# Antibody variants against the UPF0125 protein JaAD80_08780

The binder, an antibody Fv, covered a surface made mostly of β-strands on JaAD80_08780, a UPF0125 protein from Burkholderiales. This surface offered open backbone groups and exposed hydrophobic side chains, flanked by arginines, glutamines and loop tyrosines. All structures and binding outcomes were computed, and none was checked by experiment.

Target sequence: MAEANTPRIQVQVCHALPDSSFLRALTVPAGTTIGQAVEQSGLLQEIPGIDLAVNVVGIYGKKKPLDTVLREYDRIEVYRPLQADPKEARRRRASGKPAKA

Starting design: VH: EVQLVQSGAEVKKPGASVKVSCKASGYTFSNAIMHWVRQAPGQGLEWIGGIFPVYGGTFYRRKFQGRVTMTADTSTSTVYMELSSLRSEDTAVYYCARTSPRWPTYIAYWGQGTLVTVSS VL: DVQVTQSPSSLSASVGDRVTITCRSSQSSPNEHILQLASWYLHKPGKAPQLLIYENSRRASGVPDRFSGSGSGTDFTLTISSLQPEDFATYYCQQFLYETWTFGQGTKVEIK

Binder residues carry H: or L: for the heavy or light chain, and target residues have no prefix. Numbering is sequential along each chain.

In the starting model, L:H33, L:L35 and L:E99 paired with the target backbone at T27, A25 and L23, respectively. H:F59, L:F96 and L:W101 gathered around L23, while H:W103 lay against Q10, Q12 and Y73. Each variant was made from the running best and compared with it.

## L:E32S

L:E32S, in CDR-L1, lowered predicted affinity. The glutamate had only grazed T27, and the serine variant could not be placed reliably, so the contacts did not explain the fall. The starting design remained the running best.

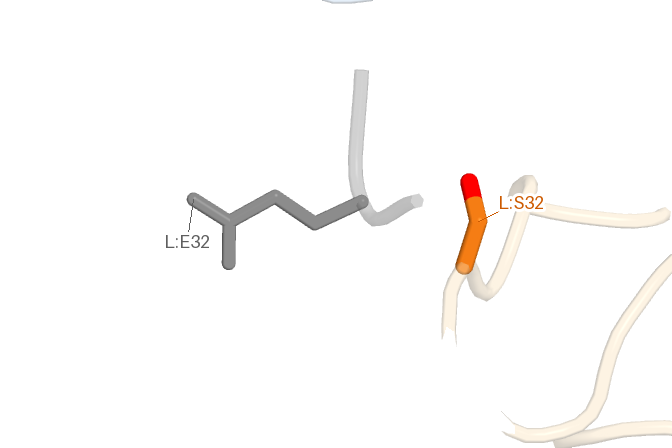
L:E32S is laid onto the earlier pose, with the old side chain gray and the new one orange; target residues, blue in other close-ups, are too distant to appear. These views use one predicted model apiece and draw its polar contacts as dashes; the text counts only contacts that most of the models share.

## L:E99S

With L:E99S in CDR-L3, predicted affinity rose sharply, and this variant became the running best. Serine gave up the glutamate's salt bridge to R24, but kept the backbone pairing with L23 and added a hydrogen bond to that backbone. Elsewhere, H:T58 gained hydrogen bonds to L17 and P18, and H:R102 to Q12, while H:Y55 lost its bonds to A16 and V78. A short polar side chain probably fitted better beside the target strand.

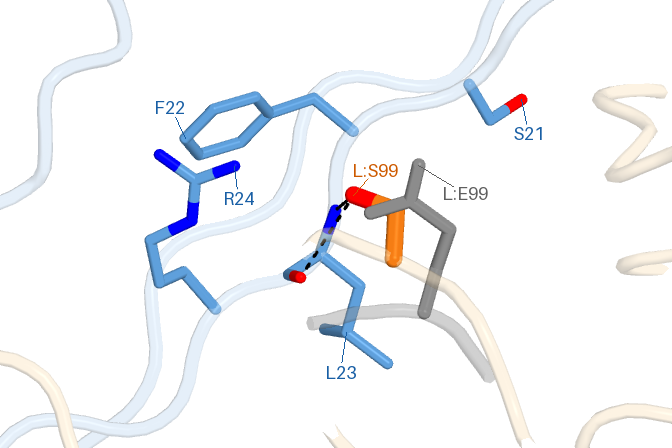
L:E99S is shown with target residues S21, F22, L23 and R24.

## H:F59Q/H:W103T

Predicted affinity fell with H:F59Q/H:W103T, and the pair was dropped. In CDR-H2, glutamine exchanged the phenylalanine's packing on S21, F22 and L23 for a hydrogen bond to the S21 backbone. In CDR-H3, threonine bonded to Q10 and still touched Y73, but lacked the tryptophan's reach to V11, Q12 and A25. Lost aromatic surface was a plausible cause, though neither substitution could be blamed alone.

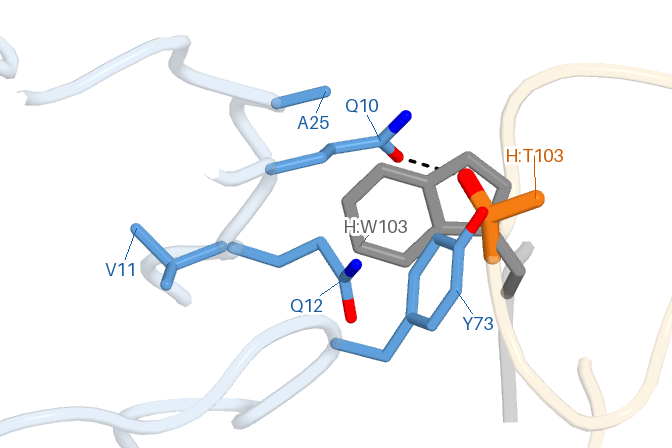
H:W103T is shown with target residues Q10, V11, Q12, A25 and Y73.

## H:F59H

H:F59H brought a steep fall in predicted affinity and was not kept. Like glutamine, histidine bonded to the S21 backbone in place of packing along S21, F22 and L23, and neighboring H:T58 again lost its bonds to L17 and P18. A polar ring seemed a poor match for this largely hydrophobic patch.

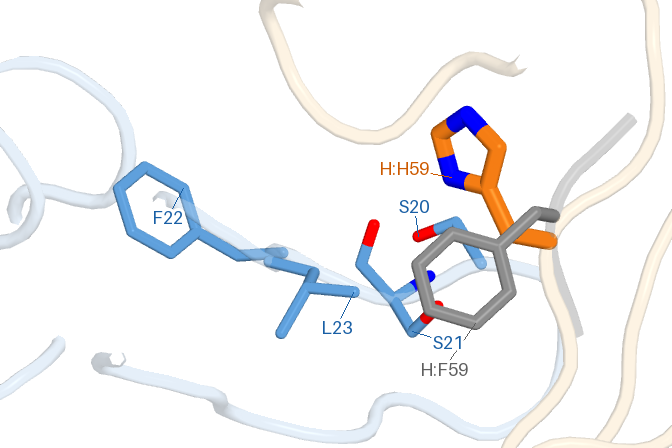
H:F59H appears beside target residues S20 to L23.

## L:L35I

L:L35I, in CDR-L1, left predicted affinity about level, so leucine stayed. Isoleucine preserved the contacts with Q10, A25, L26 and T27 and the backbone pairing with A25. Either aliphatic shape apparently suited the site.

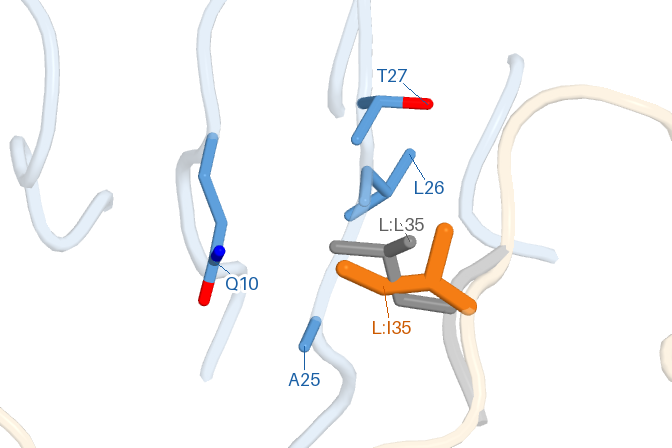
L:L35I is shown with target residues Q10, A25, L26 and T27.

## L:H33Y

Predicted affinity rose with L:H33Y in CDR-L1, which joined L:E99S in the running best. Tyrosine retained the backbone pairing with T27 and the contact with Q40, although histidine's additional hydrogen bond to T27 disappeared. H:T58 also came to rest against P18. The larger ring may have covered Q40 better, but the contacts gave no clear explanation.

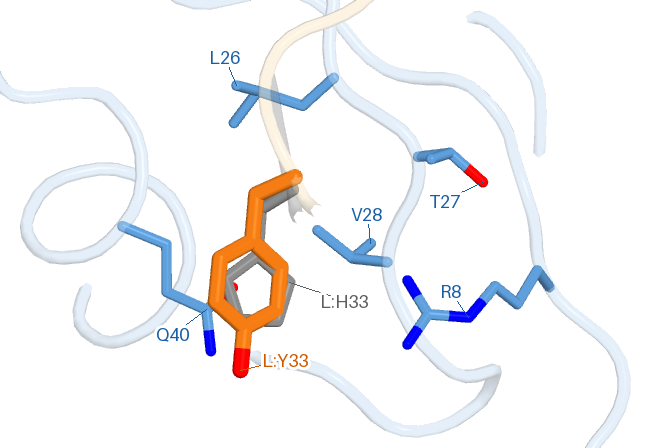
L:H33Y appears with target residues R8, L26, T27, V28 and Q40.

## H:Y55L/H:P104Y

H:Y55L/H:P104Y raised predicted affinity, and both substitutions were carried forward. In CDR-H2, H:Y55 had been hydrogen-bonded to E77 and, through its backbone, to R80; leucine instead made a nonpolar contact with A16. In CDR-H3, proline had rested on Q12 and L23. The new tyrosine kept the L23 contact, lay against R75 and hydrogen-bonded to it, while its backbone bonded to Q12.

H:F52 also gained packing on A16 and S21, and H:R102 on Y60. Tyrosine's ring and hydroxyl plausibly suited a site between leucine and arginine, but the contributions of the two substitutions were not separated.

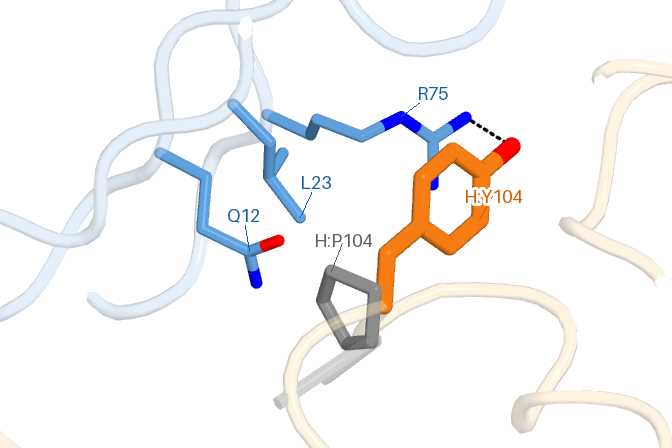
H:P104Y is shown with target residues Q12, L23 and R75.

## H:P101E/L:S99Y

With H:P101E/L:S99Y, predicted affinity fell and the running best stood. Glutamate in CDR-H3 kept the backbone hydrogen bond that proline had made to R75. The light-chain tyrosine leaned on F22 and L23 but lost serine's hydrogen bonds to L23 and R24, including the backbone pairing. That disruption was the more visible cause, although a cost of replacing the rigid proline could not be excluded.

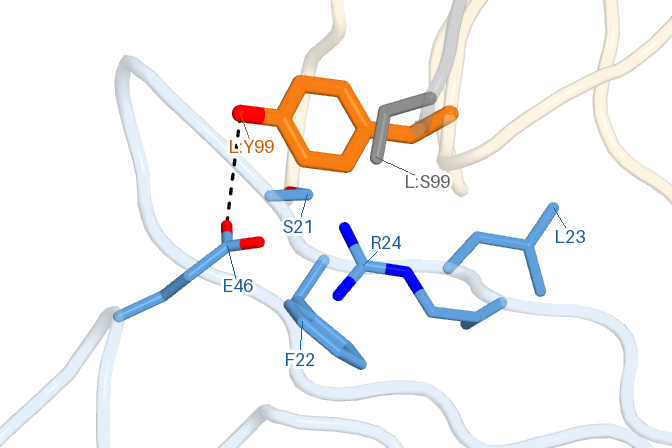
L:S99Y appears with target residues S21 to R24 and E46.

## H:V54W

Predicted affinity hardly moved with H:V54W in CDR-H2, and valine was retained. Valine had made no lasting contact with the target, whereas tryptophan reached G61 and E77. Nearby, H:L55 met Y79 and the H:G56 backbone bonded to R80. The contacts did not reveal why this wider footprint brought no gain.

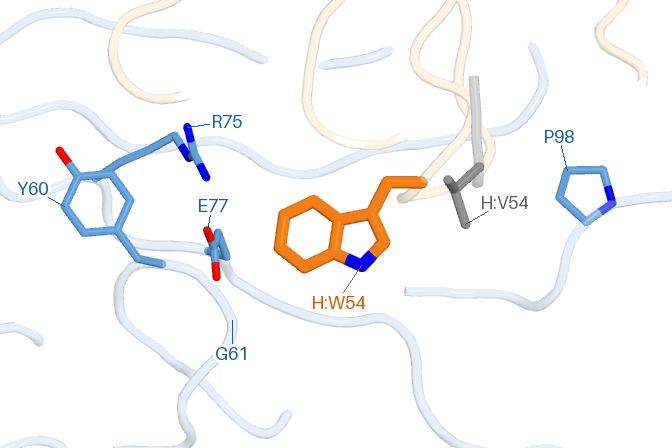
H:V54W is shown with target residues Y60, G61, R75, E77 and P98.

## L:E32D

L:E32D made no appreciable difference to predicted affinity and was not adopted. Aspartate made the same backbone hydrogen bond to R8 as glutamate did in the running best. With the negative charge preserved, the shorter side chain seemed to be tolerated.

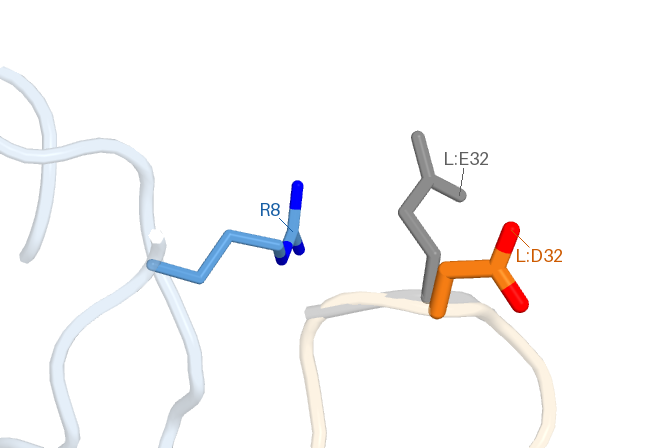
L:E32D appears beside target residue R8.

## L:Y33F

After L:Y33F, predicted affinity held steady, and tyrosine remained. Phenylalanine likewise paired with the T27 backbone and lay against Q40, suggesting that the hydroxyl contributed little.

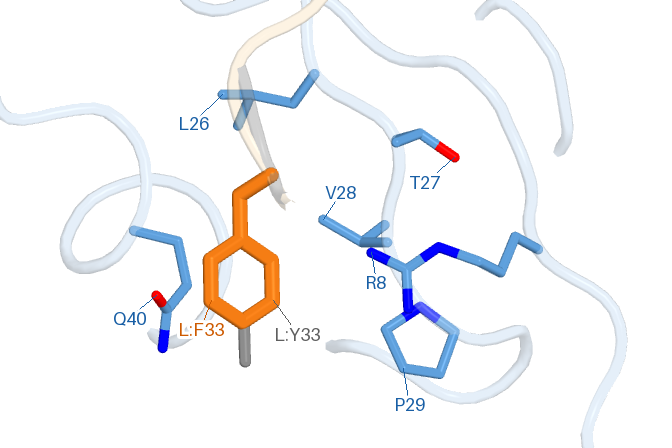
L:Y33F is shown with target residues R8, L26 to P29 and Q40.

## L:I34L

L:I34L, in CDR-L1, gave about the same predicted affinity and was not carried forward. Both isomers rested against R24, where the position of the side-chain branch apparently mattered little.

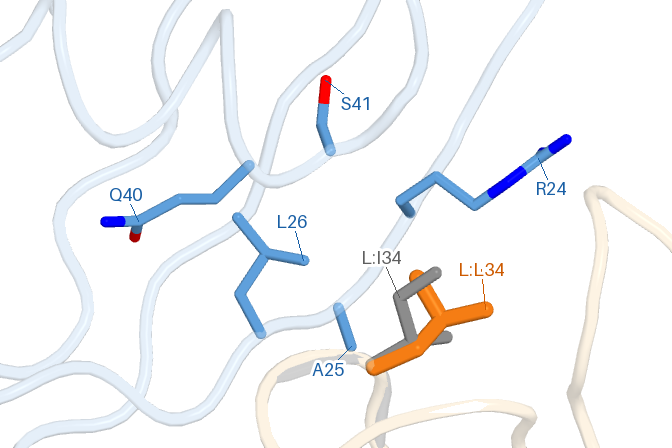
L:I34L appears with target residues R24, A25, L26, Q40 and S41.

## L:E32W

Predicted affinity fell sharply with L:E32W, so glutamate stayed. Its backbone had bonded to R8, but the tryptophan variant gave no trustworthy binding geometry for comparison. Together with the serine and aspartate variants, this suggested a preference for negative charge near R8, although no salt bridge was seen.

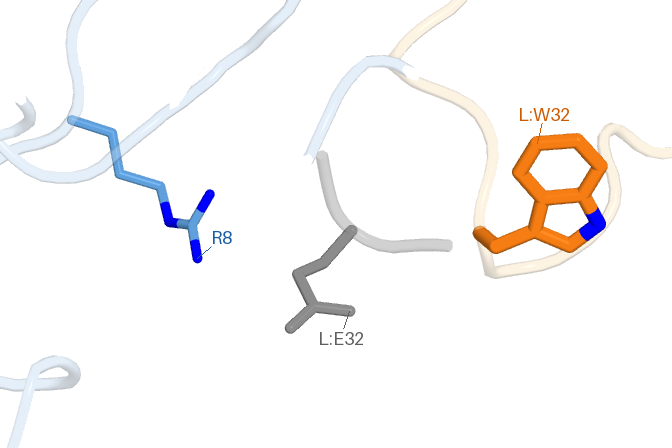
L:E32W is laid onto the earlier pose beside target residue R8.

## H:F59S

H:F59S lowered predicted affinity and was set aside. Serine only brushed S21, where phenylalanine had spanned S21, F22 and L23, and H:T58 lost its backbone bonds to L17 and S21. The phenyl ring may have both covered the patch and held its neighbor in position.

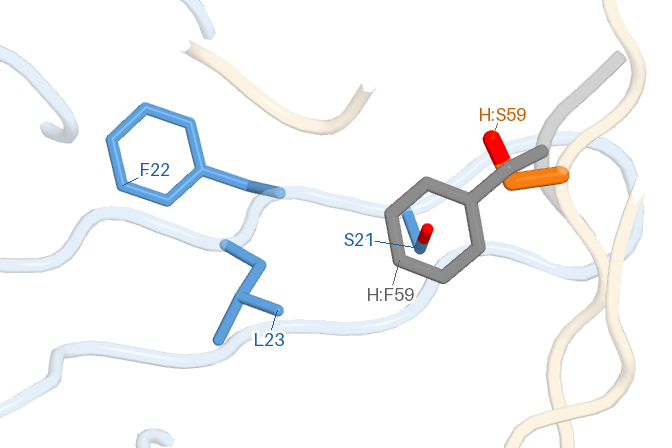
H:F59S is shown with target residues S21, F22 and L23.

## H:F59W/L:L35G

H:F59W/L:L35G produced a large fall in predicted affinity, leaving the running best unchanged. Tryptophan touched S20, S21 and L23 but missed F22. Glycine kept the backbone pairing with A25 while losing all of leucine's packing on Q10, A25, L26 and T27. H:R102 and H:Y104 also lost hydrogen bonds to R75. The larger ring, the missing aliphatic side chain or both could have been responsible.

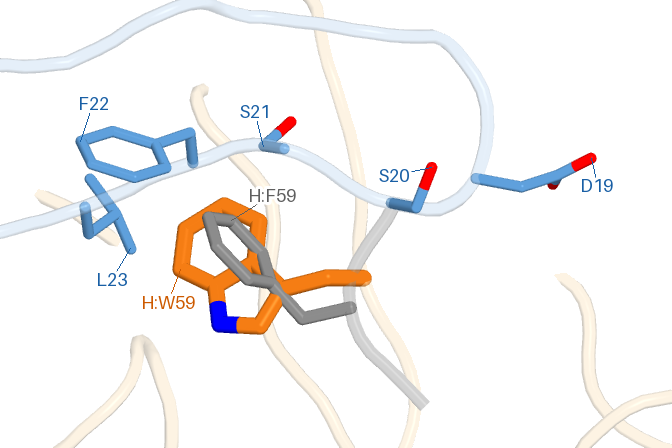
H:F59W appears with target residues D19 to L23.

## The final design

The best design overall carried L:E99S/L:H33Y/H:Y55L/H:P104Y. Its predicted affinity was far above that of the start, and its interface was modelled with confidence.

Final design: VH: EVQLVQSGAEVKKPGASVKVSCKASGYTFSNAIMHWVRQAPGQGLEWIGGIFPVLGGTFYRRKFQGRVTMTADTSTSTVYMELSSLRSEDTAVYYCARTSPRWYTYIAYWGQGTLVTVSS VL: DVQVTQSPSSLSASVGDRVTITCRSSQSSPNEYILQLASWYLHKPGKAPQLLIYENSRRASGVPDRFSGSGSGTDFTLTISSLQPEDFATYYCQQFLYSTWTFGQGTKVEIK

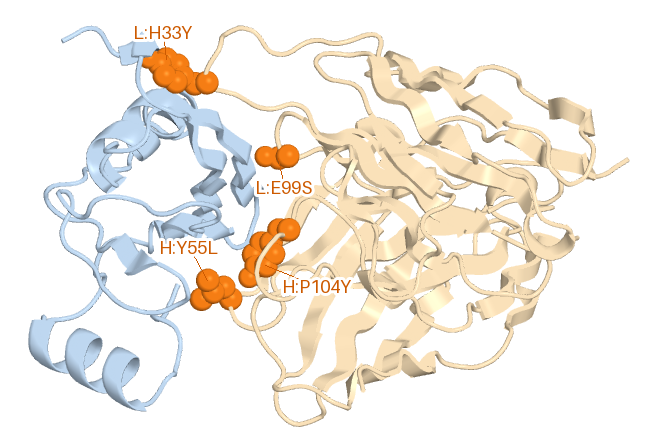
The whole final complex is shown with the target pale blue, the binder pale orange and the side chains that differ from the start as orange spheres.

## What this target wants from a binder

The predictions favored backbone pairing along the target, with H:T58 meeting L17 and S21, L:S99 meeting L23, L:L35 meeting A25 and L:Y33 meeting T27. The preferred light-chain side chains were a small polar serine at L:99, leucine or isoleucine at L:34 and L:35, tyrosine or phenylalanine at L:33, and an acid at L:32.

Around L23, the favored models placed the aromatic rings of H:F59, H:Y104, L:F96 and L:W101, with phenylalanine the best residue tried at H:59. H:L55 on A16 and H:Y104 against R75 were favored as a pair, and H:W103 covered Q12 and Y73.

The predictions argued against polar residues at H:59, glutamate at L:99, and serine or tryptophan at L:32. Tyrosine at L:99, glutamate at H:101, threonine at H:103, tryptophan at H:59 and glycine at L:35 were disfavored only within pairs, so their individual costs remained uncertain. Extra bulk at H:54 added contact without raising predicted affinity.